Substitutions in an antibody against a carboxymuconolactone decarboxylase-like protein

Target sequence: MEYEERIKRGYDICNQLGRHTSEHQRELYPELHALTIGHLFGDIWSRPHLSLREREMITLATNIALARPVGNHSHYRSAMKLGISKEQIMELIIQVGHYAGWPTIALAARQFAEVLKEDAEQDKGPSSYR

Starting antibody Fv: VH: EVQLVESGGGLVQPKGSLKLSCAASGFTFSDYAMNWVRQAPGKGLEWVARIYDKSDNYVTYYADSVKDRFTISRDDSQSMLYLQMNNLKTEDTAMYYCVRDPFAYWGQGTSVTVSS VL: DIQMTQSPASLSASVGETVTITCRASGNLLPYVAWFQQKQGKSPQLLVYNAFSLADGVPSRFSGSGSGTQYSLKINSLQPEDFGSYYCQHDYNIPRTFGGGTKLEIK

The target is a carboxymuconolactone decarboxylase-like domain-containing protein from unclassified Betaproteobacteria. The site spans helical residues from Y3 to Y11 and E23 to A34, plus loop residues including S22, Y129 and R130. Numbering is sequential along each chain. Antibody residues are marked heavy or light; unmarked residues are the target's.

All structures and outcomes here come from computation, not measurement. Each mutant is compared with the template, the best design so far. The first template, the starting antibody, has no reliably modelled pose.

1. Given A to G at heavy 33 and F to W at light 52, the mutant is expected to surpass the template in binding. A pose emerges, with light W52 against Y3, E4 and I7, while heavy G33 makes no lasting contact. The broad indole plausibly suits this partly hydrophobic helix face, though either substitution could contribute. Both are carried forward.

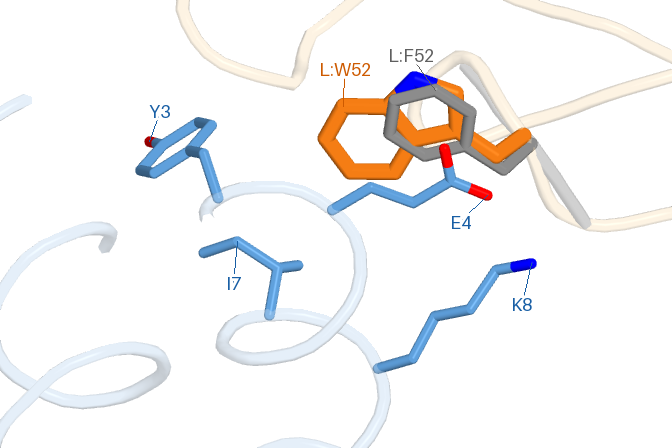
Light F to W at 52 near Y3, E4, I7 and K8, with the old antibody overlaid on the new pose (old side chain gray, new orange, target blue). In every panel, a dashed line is a polar contact in that particular model; some don't hold up in repeat predictions, and the text doesn't count them.

2. Following P to I at heavy 102 and L to F at light 30, predicted binding is reduced. Heavy I102 adds E23 and R130 to proline's contact with Y129, and light 30 moves from E31 to E4 and I7. The pose shifts, breaking the heavy R50 salt bridge to E27 and the light Y32 hydrogen bond to P30. New contacts around R130 apparently do not compensate. The template stays.

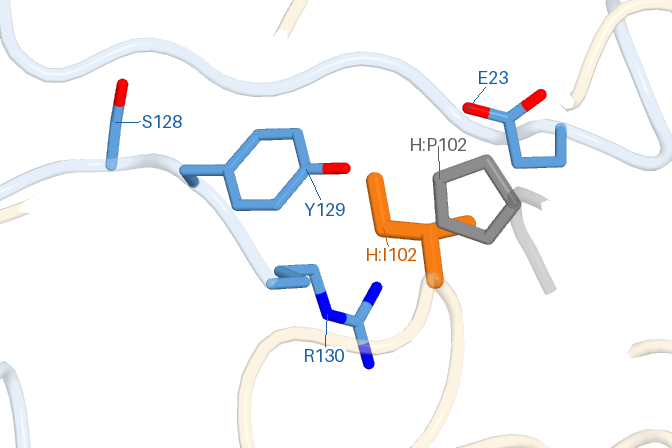
Heavy P to I at 102 near E23, Y129 and R130.

3. In the mutant with Y to F at light 32 and D to S at light 91, the modelled interaction is strengthened. Light F32 gives up hydrogen bonds to the P30 and A34 backbone but lies against R26, P30, H33 and A34. Light S91 loses salt bridges to R26 and R130, keeping its backbone hydrogen bond to R26. Burying polar groups costs desolvation, which may explain why fewer polar bonds can do better. Both are kept.

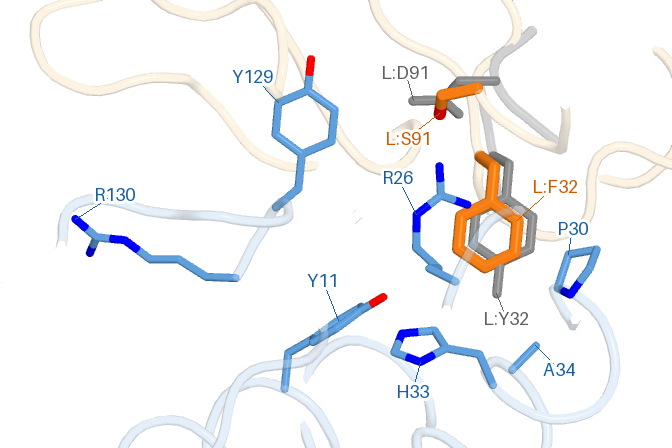
Light Y to F at 32 and D to S at 91 near R26, P30, H33, A34 and R130.

4. W to D at light 52 is expected to lower affinity sharply. The tryptophan covered Y3, E4 and I7; with aspartate, no reliable pose remains. A short carboxylate probably cannot replace that packing and may repel E4. The template keeps its tryptophan.

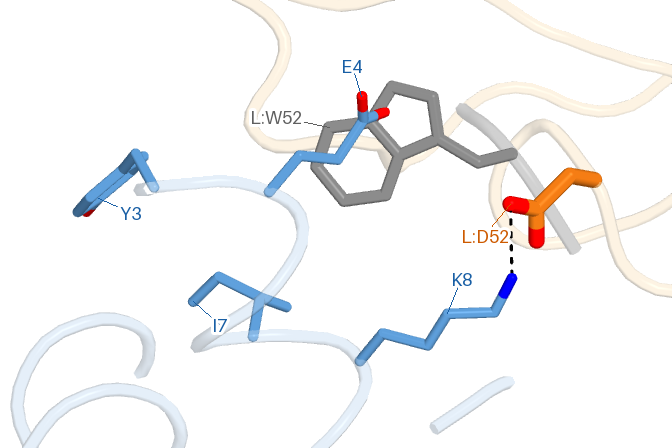
Light W to D at 52 near Y3, E4, I7 and K8.

5. With Y to F at light 49 and W to H at light 52, the predicted interaction is undermined. Framework position light 49 merely grazes R130 before and Y129 after. Light H52 touches E4 and hydrogen-bonds to it through the backbone, but leaves Y3 and I7. The pose shifts and light F32 loses P30. The smaller ring is the likelier cause. Neither is kept.

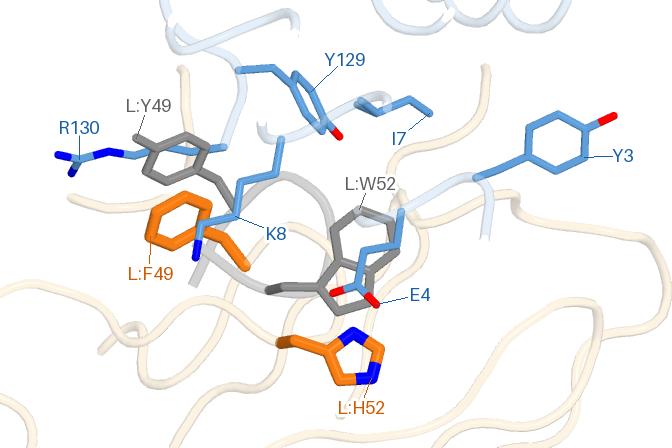
Light W to H at 52 and Y to F at 49 near Y3, E4, I7, Y129 and R130.

6. Given S to E at light 91 and Y to V at light 92, the mutant is expected to roughly equal the template in binding. Light E91 retains the backbone bond to R26 and adds a salt bridge to R130. Light V92 still meets P30 but lacks tyrosine's hydrogen bond to E31, and light I94 loses E27. Gains and losses may cancel. The template stands.

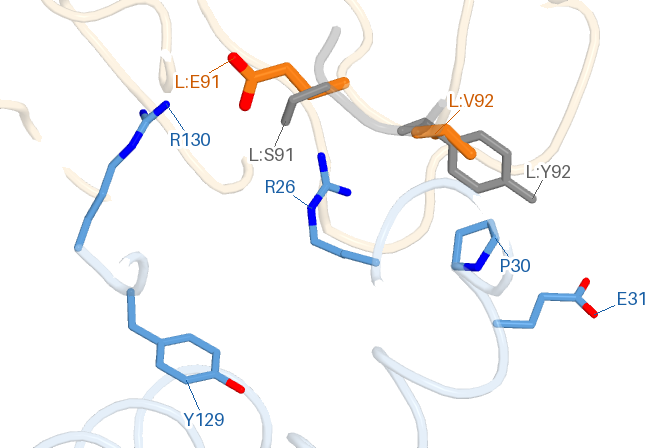
Light Y to V at 92 and S to E at 91 near R26, P30, E31 and R130.

7. Following W to D at light 52 and I to L at light 94, predicted binding is greatly reduced. These residues rested on the Y3 helix and E27 respectively; now the pose is unresolved. The aspartate did this alone in mutant 4, so the leucine cannot be judged. Both are dropped.

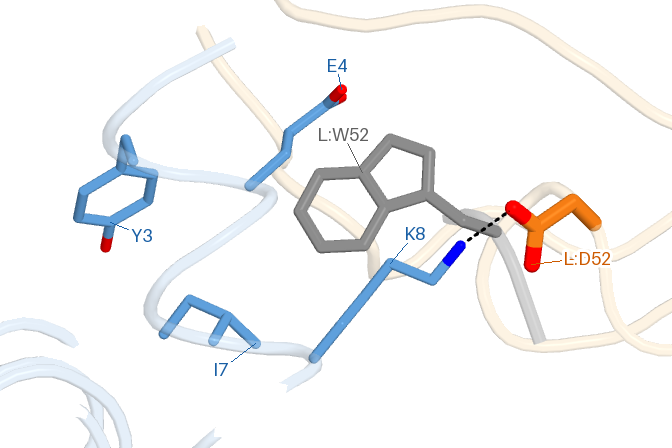
Light W to D at 52 beside Y3, E4, I7 and K8.

8. In the mutant with P to F at heavy 102 and D to E at light 56, the modelled interaction is about the same. Heavy 102 trades E23 for S128. Light 56 loses its salt bridge to R130, while heavy R50 gains one to E23, perhaps balancing it. The template is unchanged.

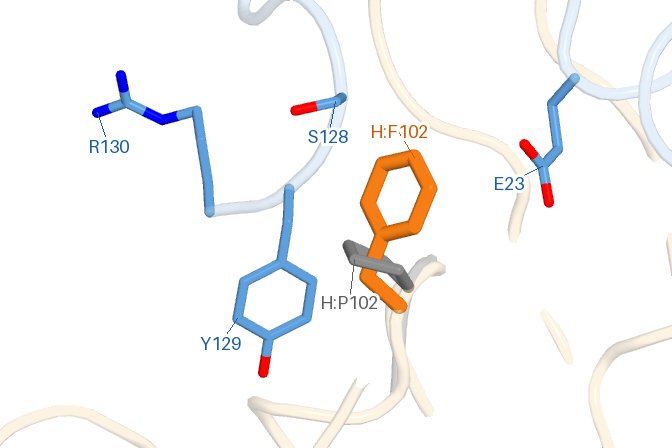
Heavy P to F at 102 near E23 and S128, with the old antibody overlaid on the new pose.

9. F to Y at light 32 and W to F at light 52 are together expected to lower affinity. Light Y32 keeps its packing and regains hydrogen bonds to the P30 and A34 backbone. Light F52 reaches Y3 and E4 but not I7, and light L30 moves from E31 to Y3. As in mutant 5, uncovering I7 may matter, though the hydroxyl could share the blame. Neither is kept.

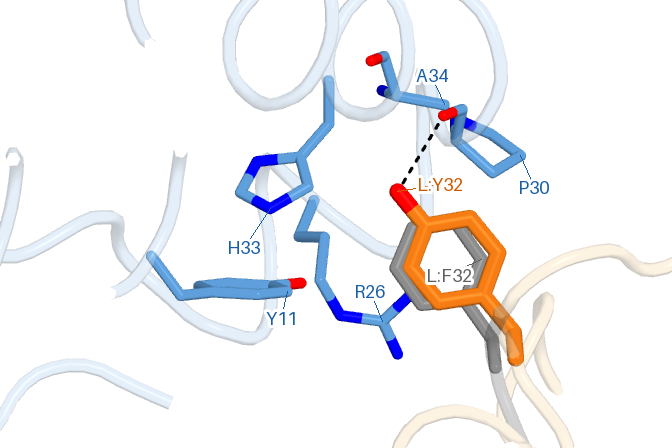
Light F to Y at 32 near R26, P30, H33 and A34.

10. Due to P to H at light 31, the predicted interaction is reinforced. Proline packed against Y3 and I7; histidine does too, and adds hydrogen bonds to Y3 and Y11. Heavy Y52 also gains contact with E23. An imidazole seems to suit this spot by pairing with the tyrosines without sacrificing packing. This becomes the template.

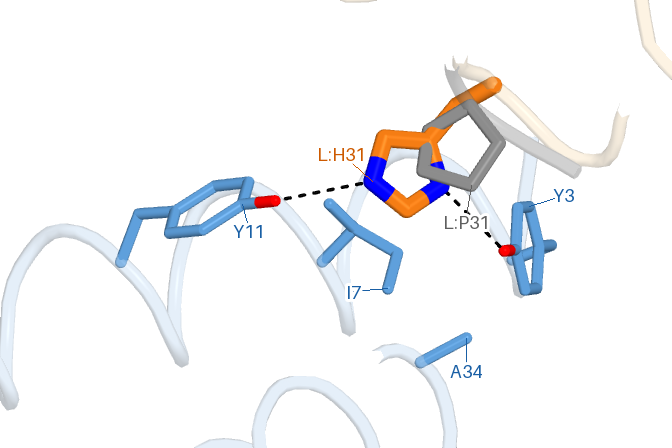
Light P to H at 31 near Y3, I7 and Y11.

11. Given D to G at heavy 101 and A to D at heavy 104, the mutant is expected to bind about as well as the template. Heavy 101 only brushes E23 either way, and heavy 104 makes no lasting contact, so there seems little to gain or lose. The template stays.

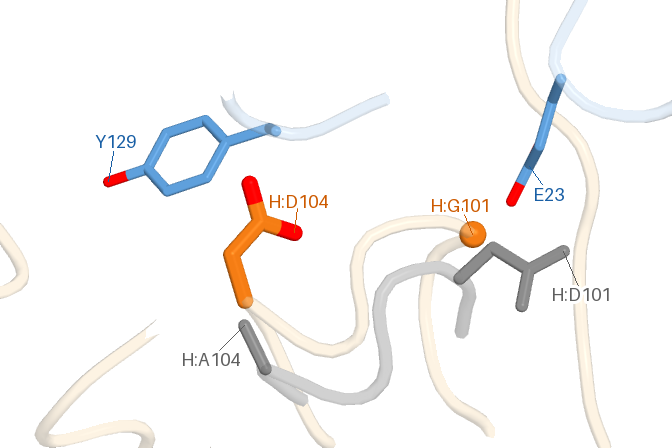
Heavy D to G at 101 and A to D at 104 near E23 and Y129.

12. Following P to Y at heavy 102 and S to E at light 53, predicted binding is essentially unaltered. Heavy 102, without steady contact in this template, now skims E23 and R130. Light 53 goes from grazing K8 to packing against it, but forms no salt bridge. These contacts appear to add little, and neither substitution is kept.

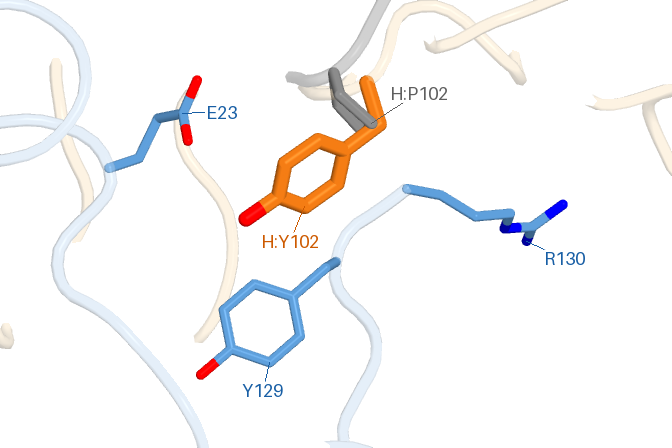
Heavy P to Y at 102 near E23, Y129 and R130.

13. In the mutant with Y to K at heavy 52 and I to V at light 94, the modelled interaction is weakened. Heavy Y52 packed against E23 and H24 and hydrogen-bonded to E27; lysine offers only a hydrogen bond to H24. The shorter light V94 hardly reaches E27. Heavy V59 loses its packing on H24, and heavy Y61 its hydrogen bond. Positive charge apparently cannot replace shape fit here, even beside glutamates. The template holds.

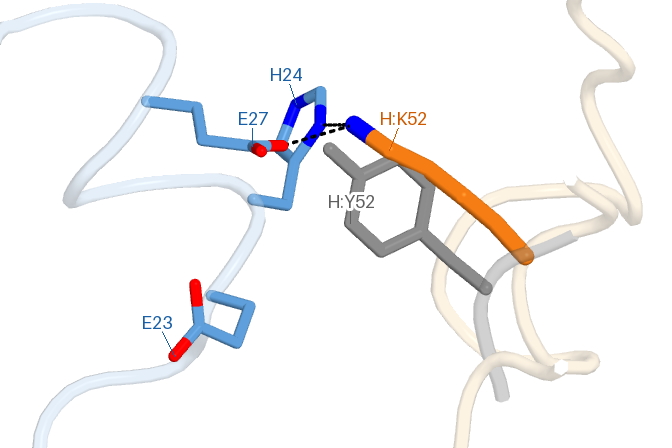
Heavy Y to K at 52 near E23, H24 and E27.

14. H to K at light 31 and F to Y at light 32 are together expected to lower affinity severely. Light K31 gains a salt bridge to E4 but loses I7 and both tyrosine hydrogen bonds. Light Y32 keeps R26 but loses P30 and H33, and light W52 slips off Y3, I7 and K8. Tyrosine packed fully in mutant 9, so lysine is the stronger suspect. Both are dropped.

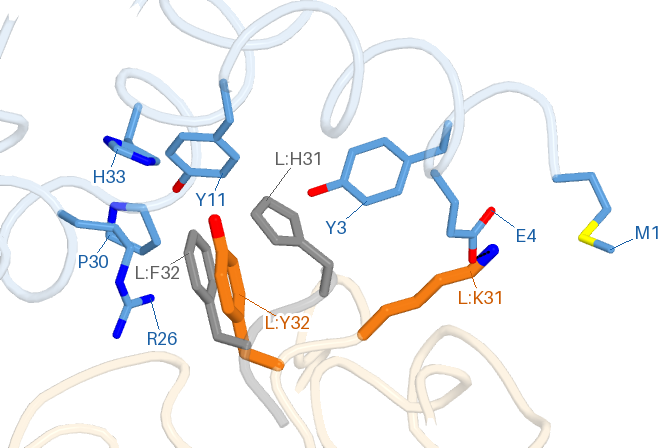
Light H to K at 31 and F to Y at 32 near Y3, E4, Y11, R26, P30 and H33.

15. With A to D at heavy 104 alone, the predicted interaction is largely undisturbed. Neither residue holds a contact with the target, and heavy Y52 losing E23 has little apparent cost. This suggests the two substitutions in mutant 11 were each near neutral. The template stays.

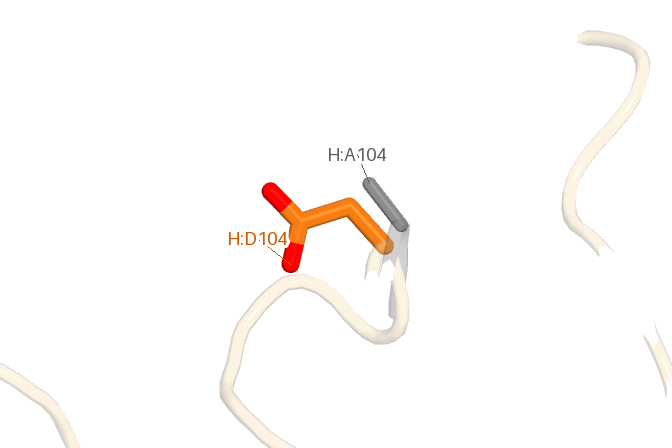
Heavy A to D at 104, with no target residue close enough to draw.

The best design is mutant 10, carrying heavy G33 and light H31, F32, W52 and S91. It is predicted to bind far better than the starting antibody, with moderate confidence in its interface.

Final sequence: VH: EVQLVESGGGLVQPKGSLKLSCAASGFTFSDYGMNWVRQAPGKGLEWVARIYDKSDNYVTYYADSVKDRFTISRDDSQSMLYLQMNNLKTEDTAMYYCVRDPFAYWGQGTSVTVSS VL: DIQMTQSPASLSASVGETVTITCRASGNLLHFVAWFQQKQGKSPQLLVYNAWSLADGVPSRFSGSGSGTQYSLKINSLQPEDFGSYYCQHSYNIPRTFGGGTKLEIK

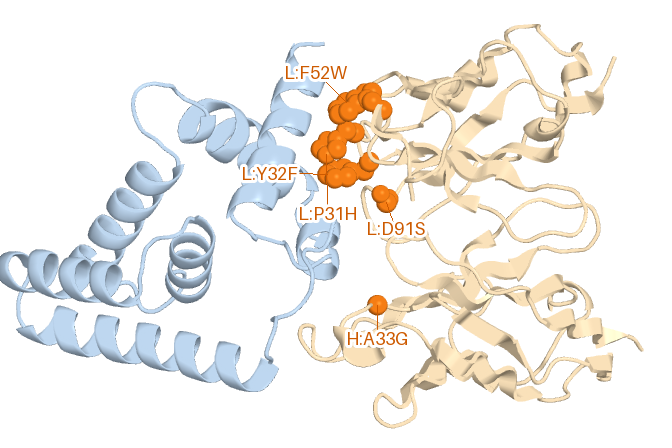
The final complex, target pale blue and antibody pale orange, with side chains that differ from the start as orange spheres.

The predictions favor rings against the Y3 helix: tryptophan at light 52 covering Y3, E4, I7 and K8, and histidine at light 31 hydrogen-bonding to Y3 and Y11. These have the clearest support, from single substitutions. Phenylalanine at light 32, against R26, P30 and H33, and serine at light 91 are favored as a pair.

Around E23, H24 and E27, the predictions favor retaining heavy Y52 and light I94 for packing. Heavy R50 and light R96 supply salt bridges to both glutamates, although neither was varied. Heavy 101 and 104 appear tolerant, and aromatics at heavy 102 bring no evident gain.

Avoid aspartate at light 52 above all. Smaller rings there, and lysine at light 31 or heavy 52, also fare worse, though only tested alongside other substitutions. On this target, an extra salt bridge or hydrogen bond is not predicted to make up for lost aromatic packing.